# Tuning a minibinder against a Phaeobacter helix-turn-helix protein

Our target was a helix-turn-helix domain protein from Phaeobacter: MTATYDTIAMRERLQALLEEHGVSMRVASIKGESTPGYLHSVIKGGAEPTVQKLAQICSANGFSLAYVLFGFEVSPETERLMALMEKEPQARDGILSLLDKK

Our starting point was a minibinder of 91 residues: DSLASRLEFLAQAQSVFRRYKERLRRRAAELGGSPEEVKRIVAEFRLKQERILLSAYAFLLDTGDVDEAVRRYEEGLAALEEEIIAELRRS

This is the structural model for those sequences.
Amino acid sequence: MTATYDTIAMRERLQALLEEHGVSMRVASIKGESTPGYLHSVIKGGAEPTVQKLAQICSANGFSLAYVLFGFEVSPETERLMALMEKEPQARDGILSLLDKK
Amino acid sequence: DSLASRLEFLAQAQSVFRRYKERLRRRAAELGGSPEEVKRIVAEFRLKQERILLSAYAFLLDTGDVDEAVRRYEEGLAALEEEIIAELRRS
Repeated sequence: MTATYDTIAMRERLQALLEEHGVSMRVASIKGESTPGYLHSVIKGGAEPTVQKLAQICSANGFSLAYVLFGFEVSPETERLMALMEKEPQARDGILSLLDKK
Repeated sequence: DSLASRLEFLAQAQSVFRRYKERLRRRAAELGGSPEEVKRIVAEFRLKQERILLSAYAFLLDTGDVDEAVRRYEEGLAALEEEIIAELRRS
């Protein structure tokens, strides 16, 4: 990843999400099909995570990847619509049409 | 890589959003908005920009053109900012 990226802030957001959800680094790592120590190495050990691993872990734990990486806060509804557009190209025009009626 | 393009767009979009949000905050305060009114205006901007984000994201997904998607997002934010400021001036 070559975009602007504040790794300290990313780690802080990820740790806060774990605390908020009451999930340990170990359990969250395992949920994301990673080694039990993966998040500890990233958050405490300074290891640089891969985007793929972060995406897996965030998806498995219900965390927004965009928020974790960039601090970009969007409503849960908007996140669901973005995911739908990624998965179903034919839904894009319909979603945009509905948004324009407001 | 489709994932890489999506993340590059979101990183740039977040940066653009922060710049426009802070500019709007300053302009609203300069027009005499109380701290509470400025907070409401910034909250309005945050909510209304999500439609603009979705439109730019759909364009990105259809074309793969990160630079143009970011330009469209920024153009939309600029228009939204002016709309909000115009409403404030009328009040």

Let's begin with the site, which was largely hydrophobic. The binder's first helix lay across target V51, L69, F70 and F72. Its second helix covered target T78, L81, M82, M85, L96 and L99, while binder R6 and D62 formed salt bridges with target E86 and R92, respectively.

Every structure and every outcome here came from computer prediction, not from measurement. Each step made one or two swaps in the best design so far, which we'll call the incumbent.

## 1. A11R/E50N

With A11R/E50N, predicted affinity increased. On the first helix, the alanine had touched only target F70, and the longer arginine reached T4 as well. On the second, asparagine kept the glutamate's hydrogen bonds to target T78 and the S75 backbone, while giving up the packing against V74 and S75. Either swap could have supplied the gain, and both were carried forward.

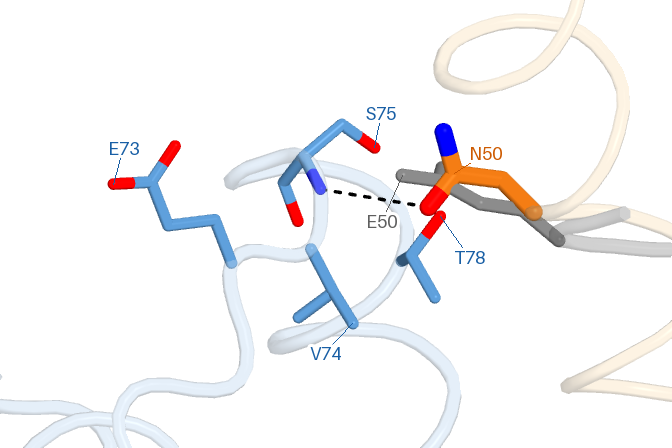
E50N beside target E73, V74, S75 and T78, with the old side chain in gray, the new one in orange and target residues in blue. Here and below, any dashes link polar atoms that lie close in one sampled model; a bond that most other predictions lack is treated as absent in the text.

## 2. F17Y/Y73F

F17Y/Y73F left predicted affinity about the same. One ring gained a hydroxyl and the other lost one, yet binder position 17 still rested on target F72, and position 73, on the third helix, still only grazed it. Neither hydroxyl seemed to matter much, and the incumbent stayed.

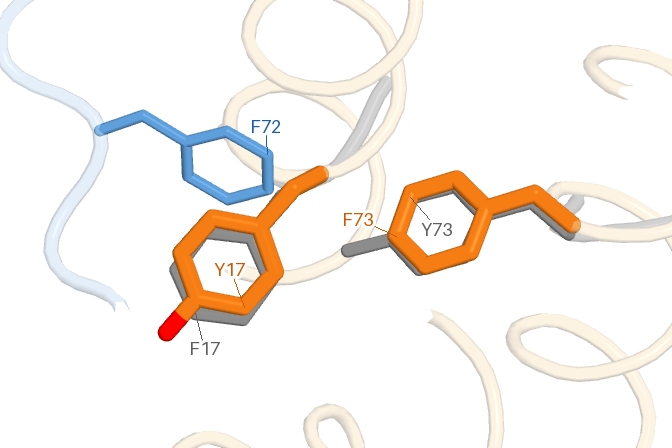
F17Y and Y73F around target F72.

## 3. L3F/S15P

L3F/S15P was expected to help. Near the start of the first helix, leucine had touched target V51, and the larger phenylalanine spread onto A55 and L65 too. Binder position 15 made no lasting contact as either serine or proline. Fuller coverage of a hydrophobic patch was therefore the likelier explanation, though the swaps were never separated. Both entered the incumbent.

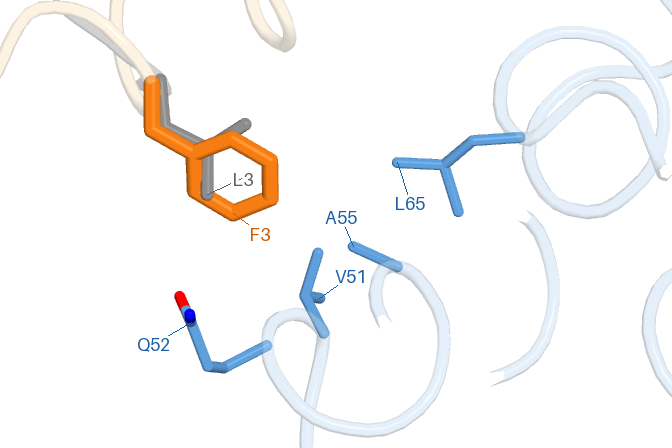
L3F with target V51, Q52, A55 and L65.

## 4. R11I/R51Q

R11I/R51Q was expected to be a far weaker binder. In the incumbent, R11 lay against target A3 and F70 and hydrogen-bonded to T2 and the A3 backbone. Isoleucine, with no polar group on its side chain, kept only F70. On the second helix, glutamine held target L99 but lost K102. Either loss might have mattered, and the pair was dropped.

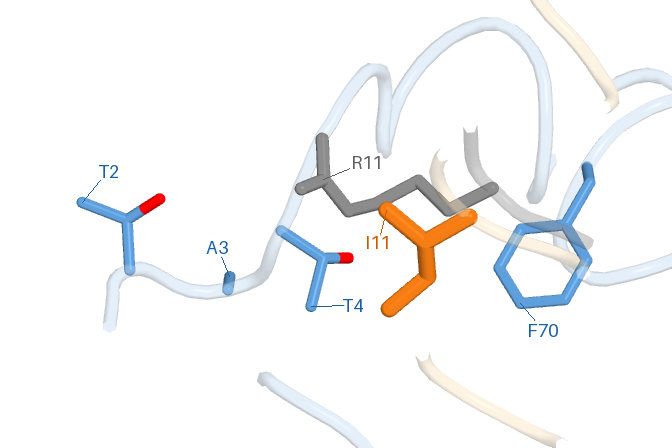
R11I with target T2, A3, T4 and F70.

## 5. L10M/R11N

With L10M/R11N, predicted affinity decreased sharply. Methionine preserved the leucine's contacts with target F70 and F72 and added M82. Asparagine stayed on F70 but lost the hydrogen bonds to target T2 and A3. That suggested polarity could not replace arginine's reach, although the methionine may have shared the blame. Neither swap was kept.

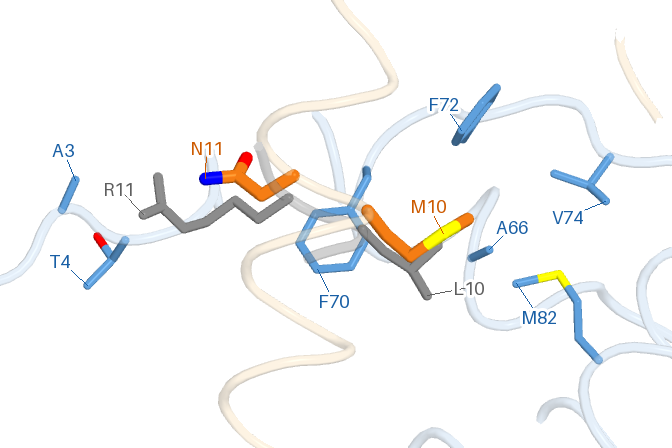
L10M and R11N among target A3, T4, A66, F70, F72, V74 and M82.

## 6. L7H/Q14W

L7H/Q14W was far inferior by the score and was set aside. Histidine still touched target V51, but put a polar ring against a hydrophobic side chain. Tryptophan added target G71 to the glutamine's F70 and F72 contacts, while nearby binder L10 lost F70. Perhaps the bulky ring disturbed the seating of the first helix, but we couldn't separate that from the histidine's effect.

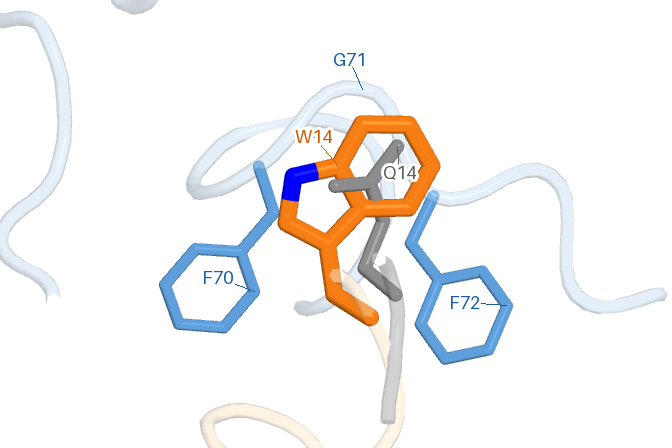
Q14W beside target F70, G71 and F72.

## 7. R51Y

R51Y was expected to be a stronger binder, and it became the incumbent. Arginine on the second helix had lain against target L99 and K102, whereas tyrosine met L96, L99 and D100. Here we could credit a single swap. An aromatic ring plausibly suited this leucine-rich surface, and removing a positive charge near target K102 may also have helped.

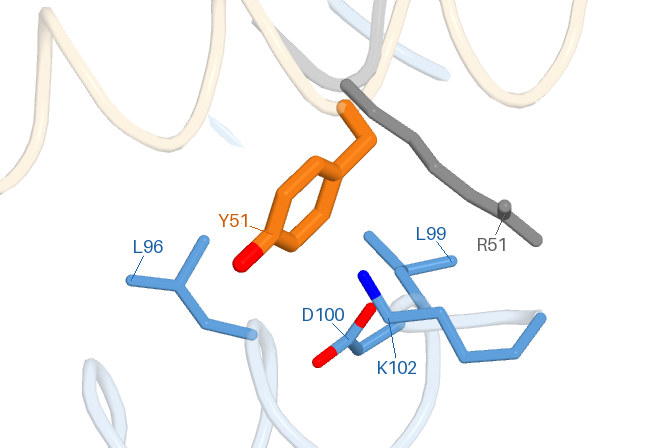
R51Y with target L96, L99, D100 and K102.

## 8. Q14F

Q14F was expected to hurt a great deal, so glutamine stayed. Like tryptophan, phenylalanine kept target F70 and F72 and added G71. Elsewhere, contacts shifted both ways: binder N50 and A58 gained some, while A13 lost target F72 and Y51 lost target L96. With no partner swap to blame, the natural inference was that this target loop accommodated a flexible amide better than a rigid ring.

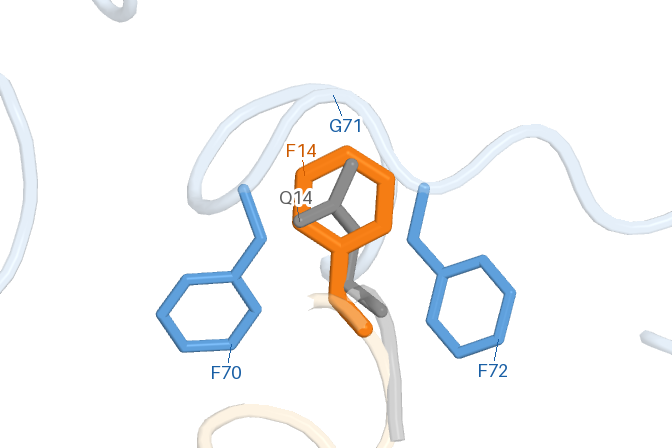
Q14F beside target F70, G71 and F72.

## 9. L10I/Q14Y

L10I/Q14Y brought a large decrease in predicted affinity and was discarded. Isoleucine touched target A66, F70 and F72, just as leucine had. Tyrosine added target A3 and G71, but binder Y51 came away from target L96 and D100. Isoleucine's branching may have contributed, though the result again fitted a poor tolerance for rings at binder position 14.

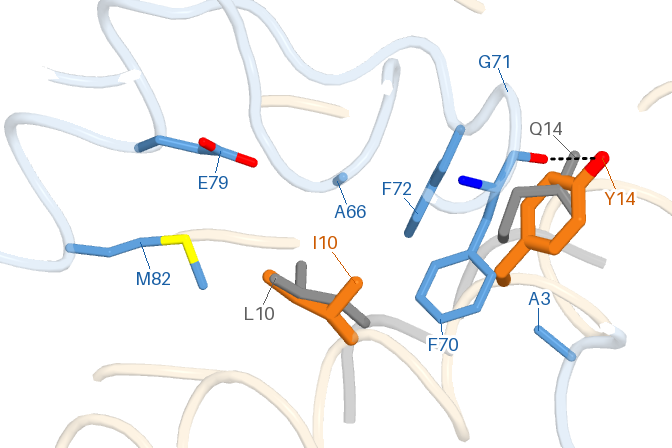
L10I and Q14Y among target A3, A66, F70, G71, F72, E79 and M82.

## 10. R6K/Y51F

R6K/Y51F was about level by the score, leaving the incumbent in place. Lysine preserved the salt bridge to target E86. Phenylalanine kept target L99 but gave up L96 and D100. This suggested that the ring against L99 mattered more than tyrosine's hydroxyl or its additional contacts.

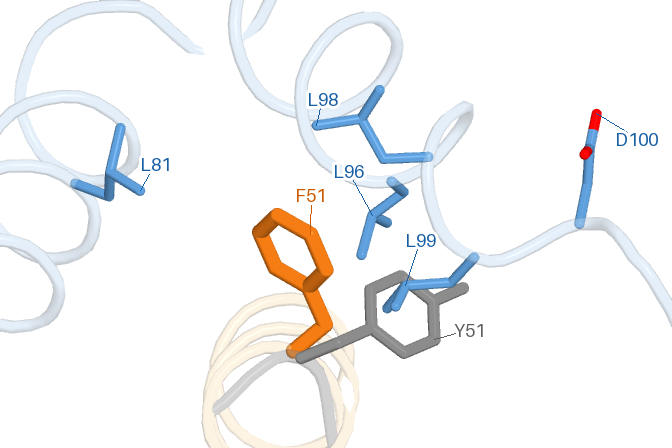
Y51F with target L81, L96, L98, L99 and D100.

## 11. D62Y

D62Y made no real difference to predicted affinity and was not adopted. The aspartate on the second helix had formed a salt bridge with target R92, and tyrosine leaned against that same arginine. Perhaps one interaction compensated for the other, or perhaps neither contributed much.

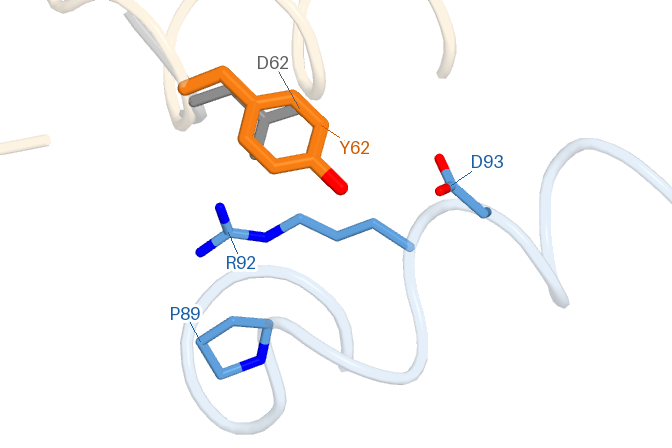
D62Y near target P89, R92 and D93.

## 12. L7M/A58G

L7M/A58G was expected neither to help nor to hurt. Methionine kept target V51 and extended to L65. Glycine, lacking the methyl group that had rested on target M85, only brushed M85 and R92, and binder D62 came close to the similarly charged target D93. A gain and a loss may have cancelled. The incumbent stood.

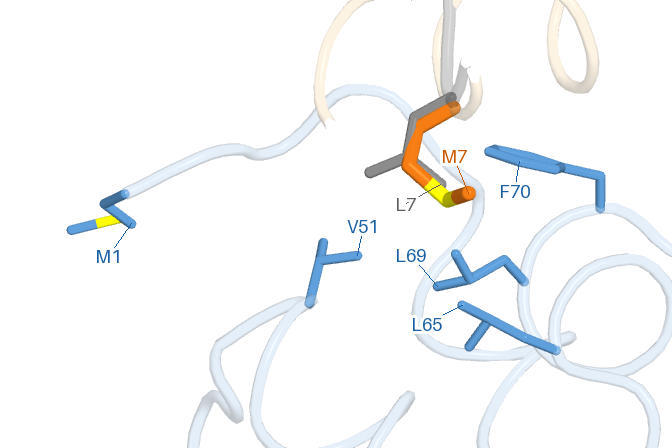
L7M with target M1, V51, L65, L69 and F70.

## 13. F17I

After F17I, predicted affinity was essentially unchanged. Isoleucine sat against target F72 as phenylalanine had, so this first-helix contact apparently did not require an aromatic ring. The incumbent kept its phenylalanine.

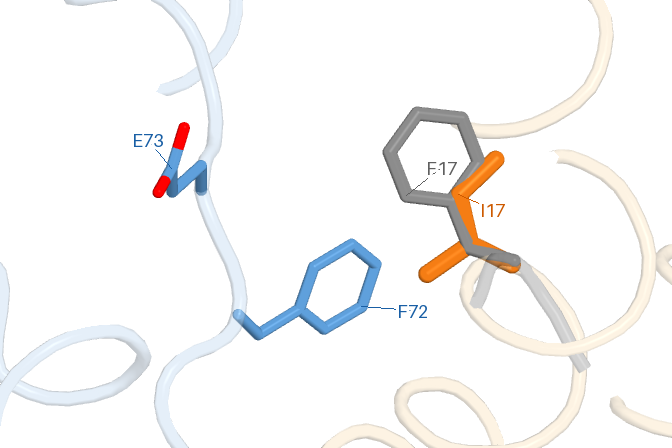
F17I beside target F72 and E73.

## 14. R11F/L53T

R11F/L53T was expected to bind much more weakly and was rejected. In this incumbent, R11 touched only target F70, and phenylalanine added A3 and T4. On the second helix, leucine had covered target F72 and V74, while the smaller, more polar threonine touched T78 instead. Losing that hydrophobic cover was a plausible cause, but so was losing the arginine.

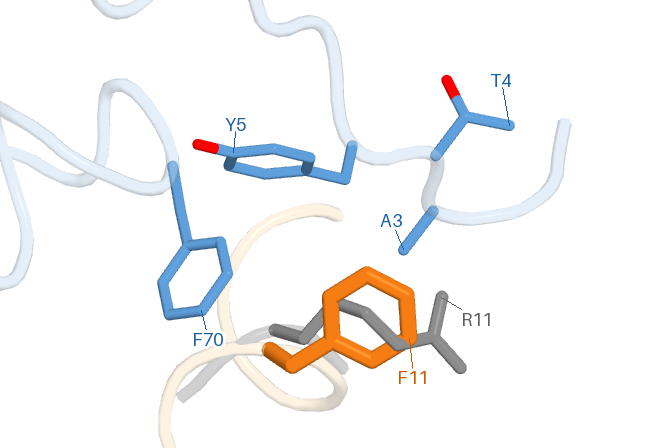
R11F with target A3, T4, Y5 and F70.

## 15. A13S/L53W

With A13S/L53W, predicted affinity decreased steeply. Serine scarcely reached target F72, where alanine had sat snugly. Tryptophan kept F72 but traded target V74 for M82, and binder L10 lost F72. Together, the swaps seemed to loosen the cluster around that target ring, and neither was carried forward.

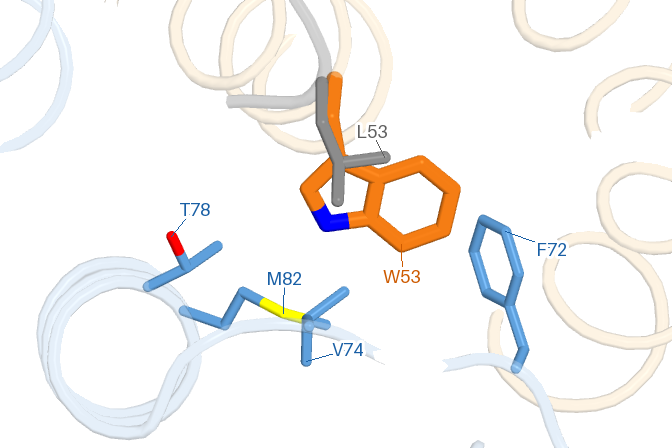
L53W with target F72, V74, T78 and M82.

## 16. A13W/Y51N

A13W/Y51N came out far inferior by the score. Tryptophan touched target V74 as well as F72, but apparently displaced its neighbors: binder F17 and Y73 lost F72, and L53 lost V74. Asparagine, meanwhile, kept only target L99 of the tyrosine's partners. Crowding, loss of the ring at binder position 51, or both could have explained it. The incumbent remained.

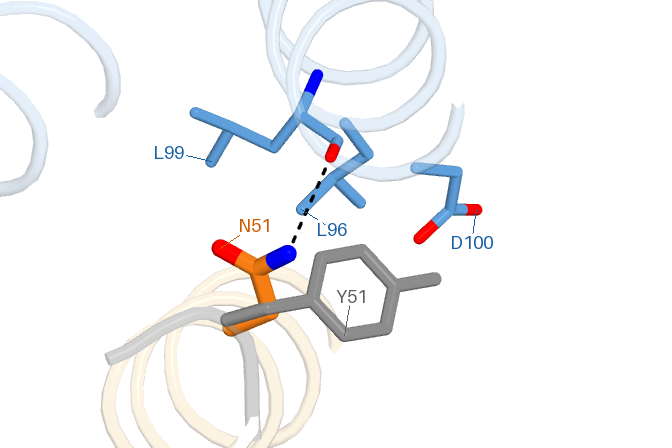
Y51N with target L96, L99 and D100.

## 17. Y73K

Y73K was expected to hurt badly and was not kept. The tyrosine on the third helix had rested against target F72. With lysine there, the binder could not be placed reliably on the target, so we had no new contacts to interpret. A charge may have disrupted the hydrophobic cluster or the binder's own fold, but that remained conjecture.

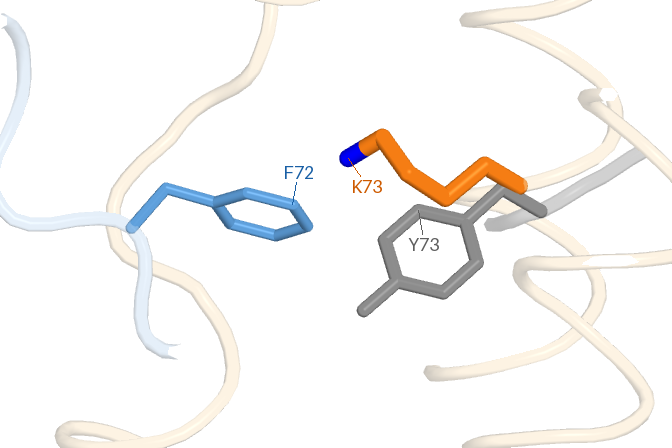
Y73K with target F72.

## 18. Y57E/D62F

Y57E/D62F was expected to be a much weaker binder, and the incumbent held. Tyrosine had lain across target M82, M85 and E86 and hydrogen-bonded to E86. Glutamate kept only M82 and brought a negative charge toward an acidic neighborhood. Phenylalanine lost the salt bridge to target R92 and merely skimmed D93. Since a ring at binder position 62 had been tolerated earlier, Y57E was the likelier cause, though it was not tested alone.

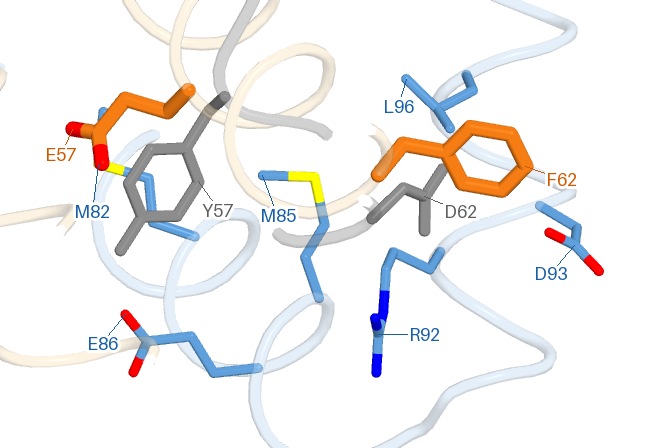
Y57E and D62F among target M82, M85, E86, R92, D93 and L96.

## What this target wants from a binder

The best design carried L3F/A11R/S15P/E50N/R51Y, from steps 1, 3 and 7. It was expected to be a far stronger binder than the start, and its interface was predicted with confidence.

Its sequence was: DSFASRLEFLRQAQPVFRRYKERLRRRAAELGGSPEEVKRIVAEFRLKQNYILLSAYAFLLDTGDVDEAVRRYEEGLAALEEEIIAELRRS

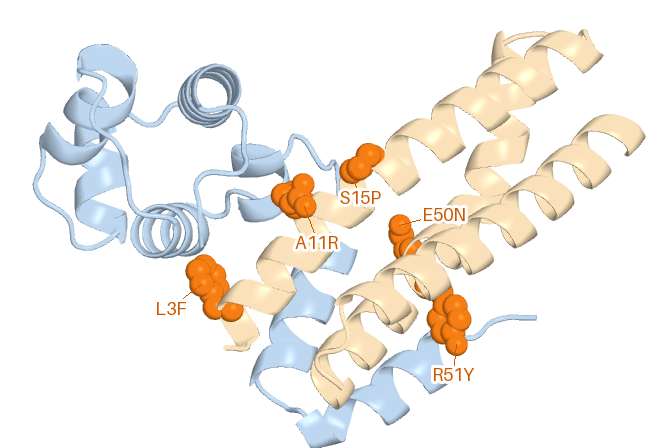
The final complex, with the target in pale blue, the binder in pale orange and the side chains that differ from the start as orange spheres.

So what should we take home? The predictions favored a closely fitted, mostly hydrophobic cluster around target F70 and F72, built from binder L10, A13, Q14, F17, L53 and Y73. Isoleucine served at position 17, and phenylalanine appeared acceptable at 73. The clearest things to avoid were a ring at 14 and lysine at 73. Designs that resized 13 or 53, or replaced R11, also fared poorly, always in paired swaps.

On either side of that cluster, the predictions favored aromatic side chains: binder F3 on target V51, A55 and L65, binder Y57 on target M82, M85 and E86, and tyrosine or phenylalanine at binder position 51 against target L99. Designs with an amide at 51 or an acid at 57 fell far behind, again alongside other swaps.

Among the polar contacts, the favored designs kept a positive residue at binder position 6 for target E86 and a hydrogen-bonding residue at 50 for target T78, while the salt bridge from binder D62 was replaceable. Above all, a larger side chain's extra contacts did not ensure higher predicted affinity, particularly when its neighbors lost their own hold on the target.